The starting design is a 69-residue minibinder that rests two helices and their connecting loop against a bacterial MmcQ/YjbR family DNA-binding protein. All structures and binding outcomes here are predictions from modeled complexes, not measurements.

Target: MNIETVREYCLSLPLVTEDTAFGPDYILFRVYNKIFACLDLTRPDRVALKCDPDRAIALRDTYAGIDGAWHWNKRYWNDVVFDADVSDDVILQLINHSLDEVLKKLPKKTQAEYAQLR

Starting binder: GLSPEEAARIVLRNARQAVQDVKDQGLEDLATELARRFIRQLRRHRAAGLGDQAEIDRVIALLERILAQ

Modelled complex:
């Protein structure tokens, strides 16, 4: 996995957009305008992903390549390092988990609408 | 190629989006970094007469509240 393959995968998901609202060094991926993934081009070896807080702790204990996200709320956000001990399949699973963490906070009608697109 | 006026509109739109993101998602130290950068950019545009002056003033006030936390 790398910047380009993460970008391609995120954009393959329903209703996902990208923007540079935080400046030229950041690529933000949003669903219903909520951020679920961030690529910092000054730290191009990783992706910041939202995570269930208990799962975030367990992941950091399991993987050397997963740590609390830099500058983000570390209770809810992990950095996942490419080309470490986290397989590509797990990175993809964690991208989907981040999307789901964002979706679950939306109104039930919106969640049902998204489920129809999957 | 963006004109200075187009660039000012984009910065204002992005600043408004960032204020909303901080409100919705917290963002911690990143919120402080973003607020400082946007205030500097918006003040430059205001001084140059670029962009919607009333909106610039409102968004600067919102960003300053983020810094005060």
């Amino acid at each position: 996995m790398n910047i380009e393959t993460v970008r391609e995968y995120c954009l393959s998901l329903p209703l996902v957009t990208e923007d540079t609202a935080f400046g030229p060094d950041y690529i933000l991926f949003r669903v219903y305008n909520k951020i679920f993934a961030c690529l910092d081009l000054t730290r191009p070896d990783r992706v910041a992903l939202k995570c269930d807080p208990d799962r975030a702790i367990a992941l950091r204990d399991t993987y050397a390549g997963i740590d609390g996200a830099w500058h983000w709320n570390k209770r809810y956000w992990n950095d996942v390092v490419f080309d470490a001990d986290v397989s590509d399949d797990v990175i993809l699973q964690l991208i989907n988990h981040s999307l789901d963490e964002v979706l679950k906070k939306l109104p039930k009608k919106t969640q049902a609408e998204y489920a129809q697109l999957r | 190629g963006l004109s200075p006026e187009e660039a000012a509109r984009i910065v204002l739109r992005n600043a408004r989006q960032a204020v909303q993101d901080v409100k919705d998602q917290g963002l911690e130290d990143l919120a402080t970094e973003l607020a400082r950068r946007f205030i500097r950019q918006l003040r430059r545009h205001r001084a140059a007469g670029l962009g919607d002056q009333a909106e610039i003033d409102r968004v600067i006030a919102l960003l300053e509240r983020i810094l005060a936390q």

Binder residues A18, D21, L27, L30 and L34 gather around target F22. On helix 1, D21 and D24 form salt bridges with target R30 and K34, while the loop lies along target H71, W72 and N73. Each trial makes replacements in the template, the best design so far. Residues belong to the binder unless marked as the target's.

## Trial 1

Q: Would the R37K variant be predicted to lose grip on the target?

A: No, its predicted grip stays about the same, and the template is kept. Like arginine, lysine reaches from helix 2 to hydrogen-bond with the backbone of target F22. E33 also gains contact with target H71.

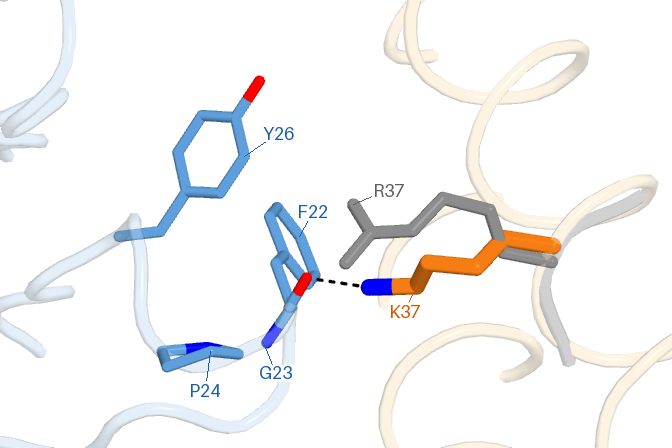
R37K is shown with the old side chain gray, the new one orange, and target F22, G23, P24 and Y26 blue. Each close-up shows one of several predicted models, with close polar atoms joined by dashes; the text follows the consensus of the predictions, so the two can differ.

## Trial 2

Q: Does N14Y+L30P hold on as well as the template in the model?

A: No, it holds far less well, and no reliable pose emerges. In the template, N14 touches target A21, and L30 shares a backbone hydrogen bond with target H71. Proline lacks an amide hydrogen and restricts the backbone, so it may disrupt the loop, though either replacement could be responsible.

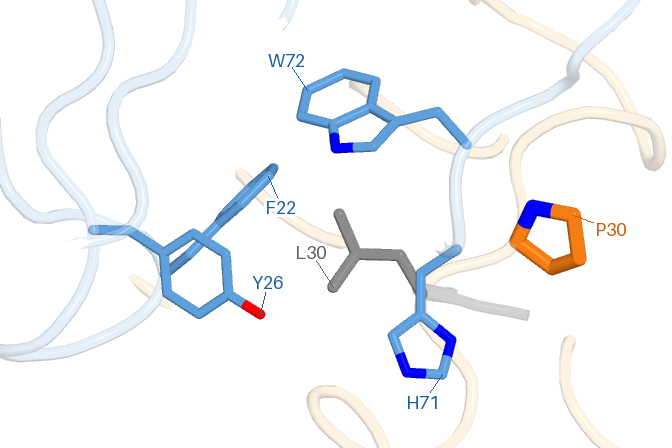
L30P is laid onto the template's pose beside target F22, Y26, H71 and W72.

## Trial 3

Q: Is N14Y+D21Y+D24E+L27M expected to bind better than the template?

A: No, it is a far poorer predicted binder, with uncertain placement. Both salt-bridging residues on helix 1 change, along with those touching target A21 and W72, so no single cause stands out.

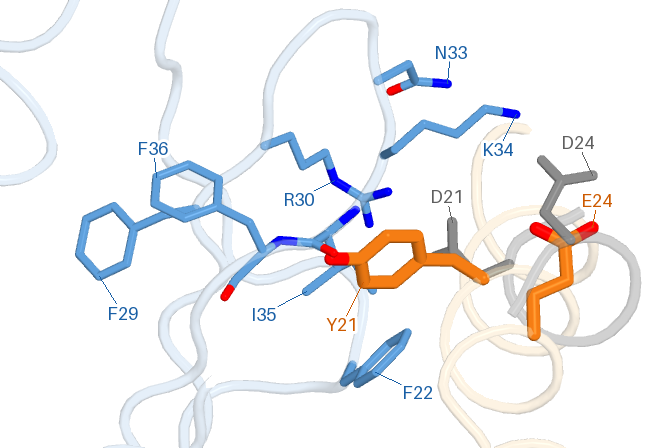
D21Y+D24E is laid onto the template's pose near target F22, R30, K34 and I35.

## Trial 4

Q: Up, down or flat: how does N14E+A18F+Q25D+L30F affect predicted binding?

A: Sharply down. Both phenylalanines touch target F22, and D25 trades target I35 for a salt bridge with target K50 and contacts with target W72 and W77. However, E14 has no steady partner, and hydrogen bonds to target F22, H71 and N73 disappear. These losses may outweigh the added packing.

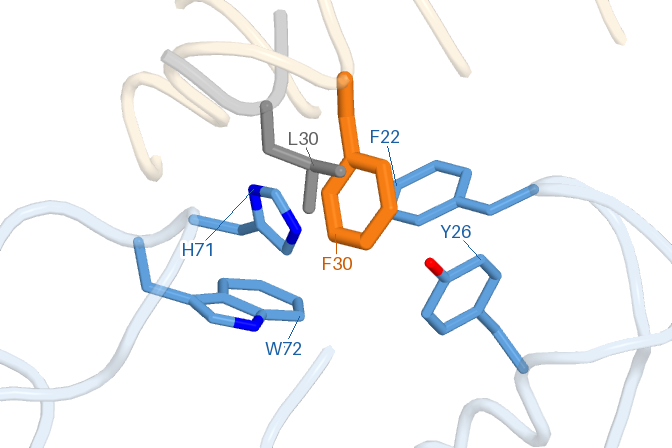
L30F appears with target F22, Y26, H71 and W72.

## Trial 5

Q: Would D21E+D24F+L27A+F38Y loosen the modeled grip?

A: Yes, greatly, and the model cannot place it reliably. Phenylalanine cannot keep D24's salt bridge to target K34, and alanine offers target F22 and W72 less surface than L27 does. Either loss could contribute.

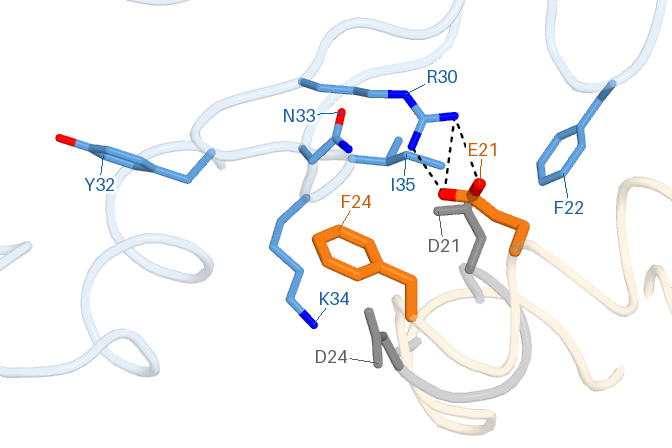
D21E+D24F appears with target F22, R30, K34 and I35.

## Trial 6

Q: Is D21Y+L30P expected to hold on as well as before?

A: No, its predicted hold is far weaker, with no dependable pose. The pair removes the charge facing target R30 and puts proline where the loop meets target H71. This trial cannot separate the two effects.

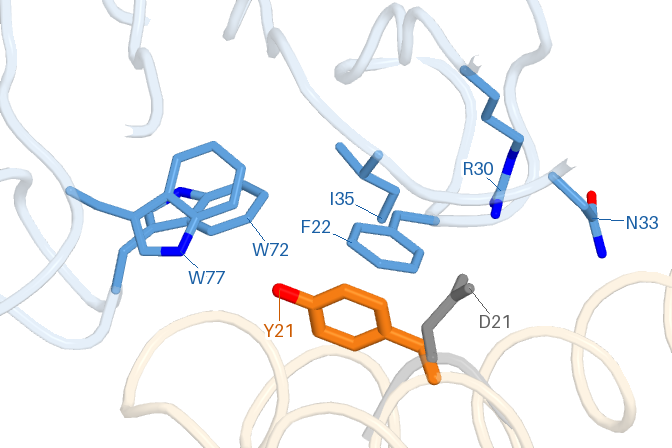
D21Y is laid onto the template's pose near target F22, R30, I35 and W72.

## Trial 7

Q: Is D21Y+A31G a better predicted binder than the template?

A: Yes, and it becomes the template. Y21 gives up the salt bridge to target R30, still lies against target F22 and I35, and hydrogen-bonds to the latter's backbone. G31 forms a backbone hydrogen bond with target H71 where alanine had no steady contact, perhaps because glycine bends more freely. Neither replacement can be credited alone.

The pose also shifts. Q17 leaves target R30 and N33, D24 loses its salt bridge, and N14 gains contacts along target A21, F22 and G23.

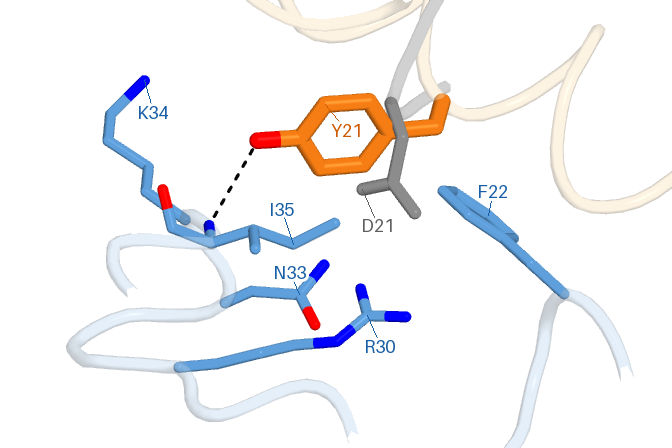
D21Y appears with target F22, R30, N33, K34 and I35.

## Trial 8

Q: Does L30P send predicted binding up, down or nowhere?

A: Far down, leaving no trustworthy pose. L30 now only grazes the target, so the damage probably comes from proline's effect on loop shape more than from lost packing.

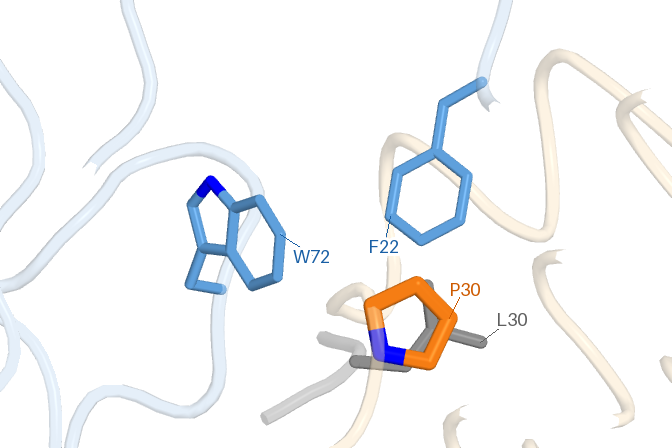
L30P appears with target F22 and W72.

## Trial 9

Q: Would L34A be expected to lose grip?

A: Yes, its predicted grip loosens greatly. L34 on helix 2 nestles against target Y26 and H71, whereas alanine scarcely reaches the histidine. R37 also loses its salt bridge to target D25. Leucine's nonpolar bulk seems to seat this helix.

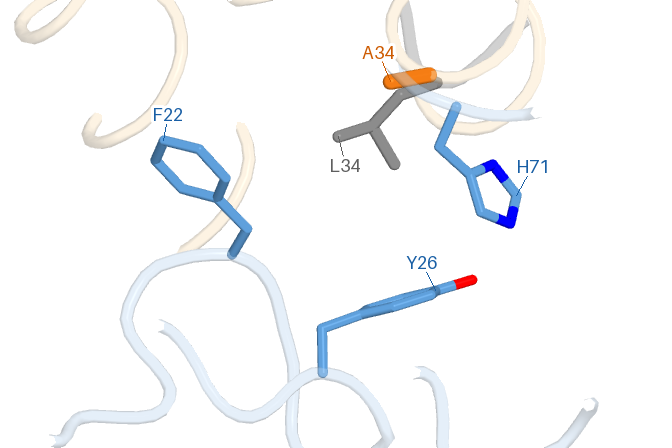
L34A appears with target F22, Y26 and H71.

## Trial 10

Q: Does Q25L+L27A+E33D+L34R keep the template's modeled hold?

A: No, it holds far less well, and its placement is unclear. Leucine cannot make Q25's side-chain hydrogen bond to target K34, and arginine brings charge into L34's packing site. Both are plausible costs.

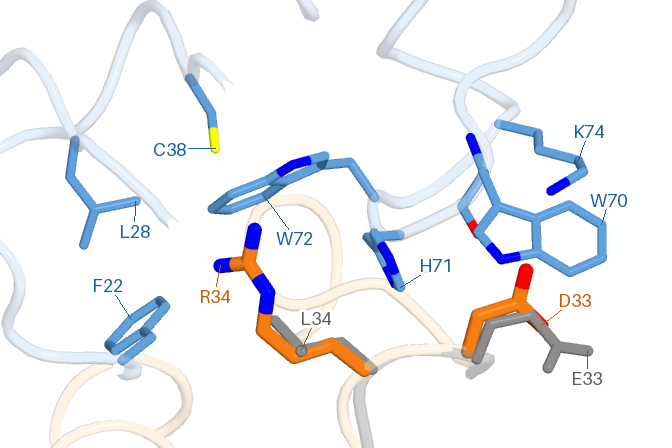
L34R+E33D is laid onto the template's pose near target F22, W70, H71 and W72.

## Trial 11

Q: Is Q17E+D29E+G31A+R37K predicted to be the better binder?

A: No, it is far poorer, with no settled pose. In the template, D29 forms a salt bridge with target K50 and hydrogen bonds with target N73 and W77. A longer acid may fit this network badly, and alanine may hinder the backbone bond at position 31, but neither effect is isolated.

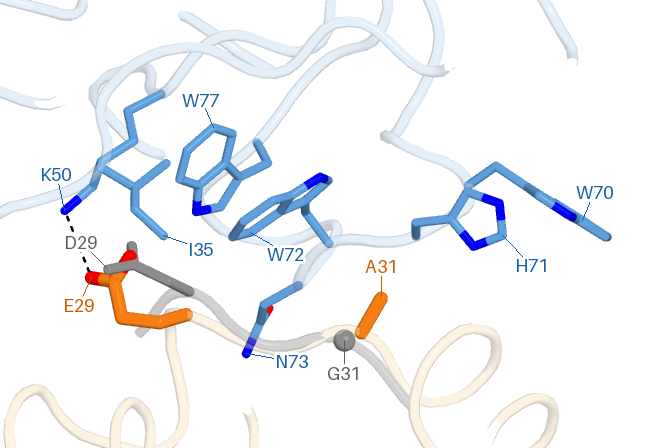
D29E+G31A appears with target K50, H71, N73 and W77.

## Trial 12

Q: Up, down or flat: where does D29Y+G31S take computed binding?

A: Steeply down. Y29 reaches target I35 and hydrogen-bonds to target K50, while S31 bonds to the backbones of target H71 and W72. Yet the salt bridge at position 29 is gone, as are the backbone bonds from positions 28 and 29 to target N73. The new contacts apparently do not compensate.

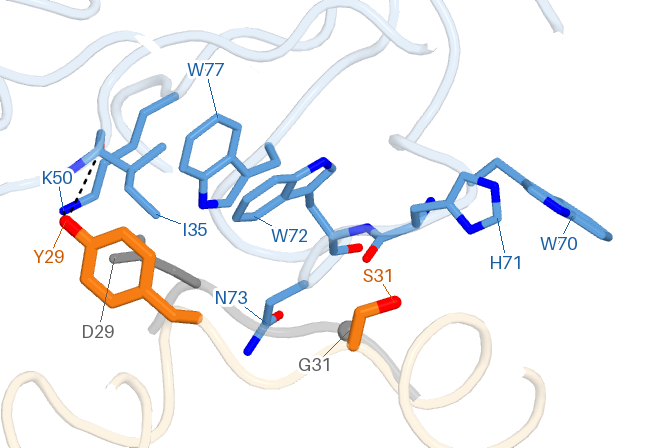
D29Y+G31S appears with target I35, K50, H71, W72 and N73.

## Trial 13

Q: Would A7E weaken the predicted grip?

A: No, the predicted grip tightens, and this becomes the template. Neither alanine nor glutamate at this helix 1 position steadily touches the target, so the contacts do not explain the gain.

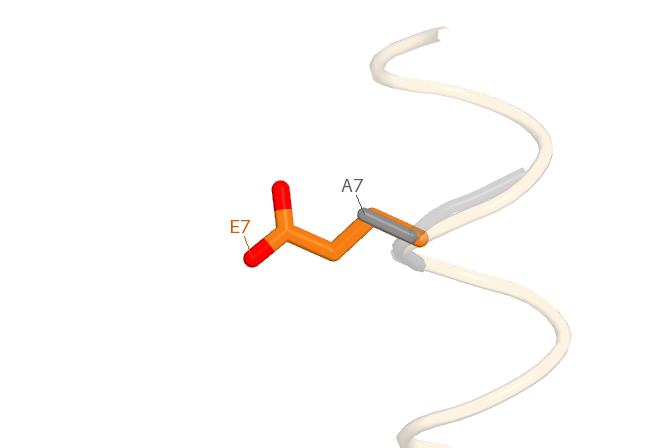
A7E is shown with no target residue near enough to draw.

## Trial 14

Q: Does N14Y+R37K hold on as well in the model?

A: No, it holds less well. Y14 extends its packing to target P24 but loses asparagine's hydrogen bond to the backbone of target A21. K37 keeps the bond to target Y26 but not the salt bridge to target D25. The lost polar contacts may account for the decline.

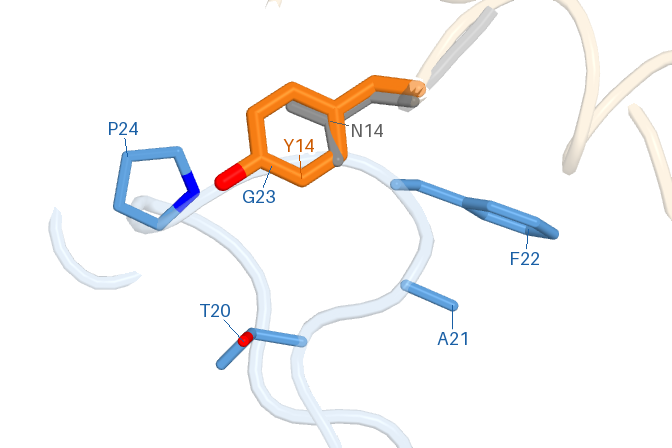
N14Y appears with target T20, A21, F22, G23 and P24.

## Trial 15

Q: Is K23E+L27Q a better predicted binder than the template?

A: No, they are roughly on par, so the template stays. Position 23 has no steady target contact either way. Position 27 bonds to target N73 through its backbone, which glutamine also does.

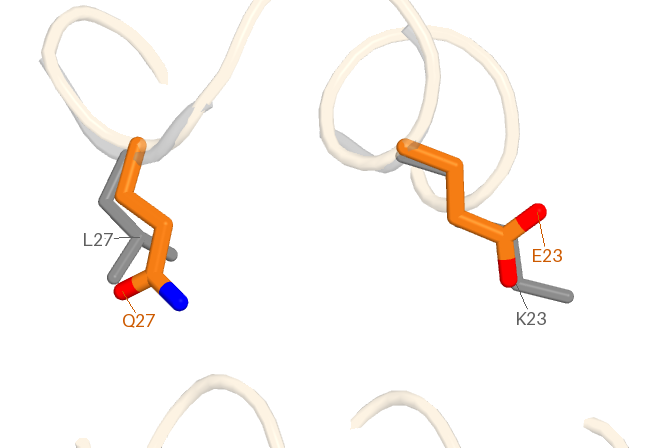
K23E+L27Q is shown with no target residue near enough to draw.

## Trial 16

Q: Up, down or flat: how does L30P affect predicted binding with E7 in place?

A: Far down, again without a reliable pose. Leucine's contacts remain faint, which supports the idea that the loop backbone cannot accommodate proline here.

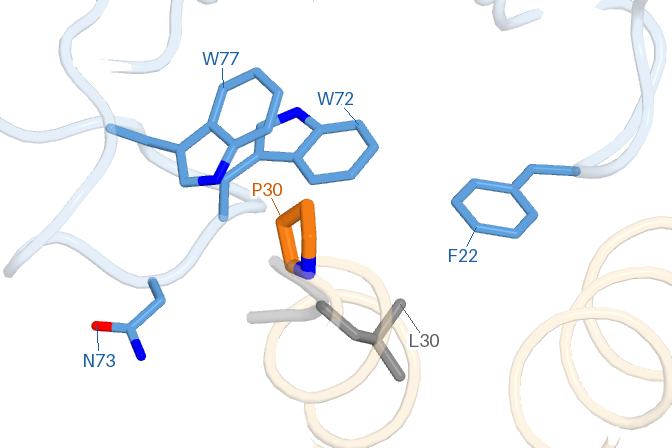
L30P appears with target F22, W72, N73 and W77.

## Trial 17

Q: Would Q17N+L27Q+A35I+R37K be expected to lose grip?

A: No, its predicted grip tightens, and it becomes the template. The shorter N17 keeps the hydrogen bond to the backbone of target A21 and adds packing against target F22, as does L30. Q27 retains its backbone bond, and I35 makes no steady target contact. The gain comes despite K37 lacking the salt bridge to target D25 and N14 leaving target A21, and it cannot be assigned to one replacement.

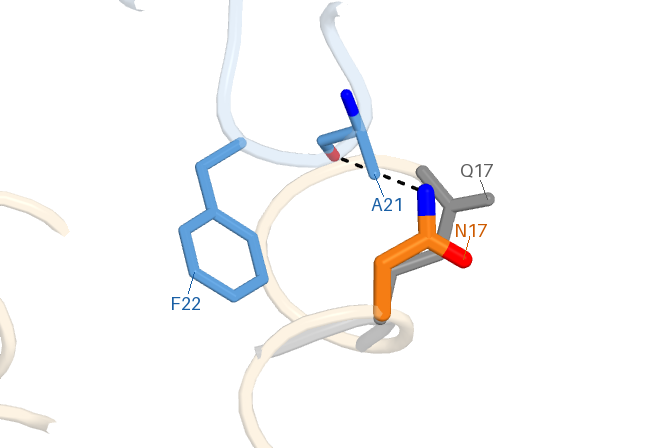
Q17N appears with target A21 and F22.

## What the target wants

The best design carries A7E+Q17N+D21Y+L27Q+A31G+A35I+R37K and is predicted to bind far better than the start, with a confidently modeled interface.

Final binder: GLSPEEEARIVLRNARNAVQYVKDQGQEDLGTELIRKFIRQLRRHRAAGLGDQAEIDRVIALLERILAQ

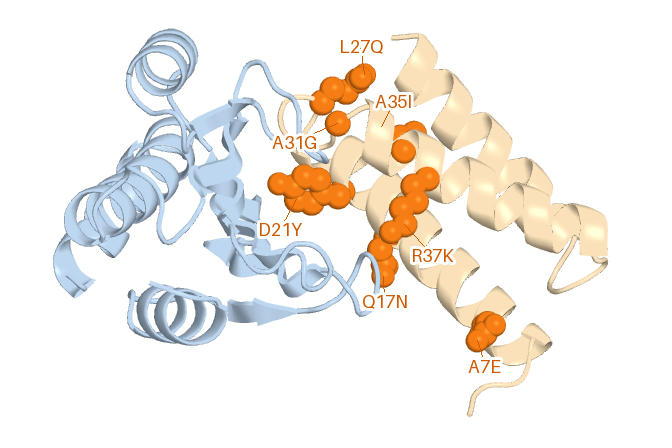
The final complex shows the target in pale blue, the binder in pale orange, and side chains that differ from the start as orange spheres.

The predictions favor enclosing target F22 with N14, N17, A18, Y21, L30 and F38, using side chains at 17 and 21 that also hydrogen-bond to the target's backbone. In the loop, they favor acids at 28 and 29 facing target K50, glycine at 31, and a backbone free to pair with target H71 and N73. On helix 2, they favor leucine's nonpolar bulk at 34, while either arginine or lysine at 37 can bond to target Y26. Glutamate at 7 helps for reasons the contacts do not reveal.

The clearest things to avoid are proline at 30 and alanine at 34, each of which alone sharply lowers predicted binding. Variants that replace N14, D29 or G31 also fare worse, though those replacements are only tested alongside others.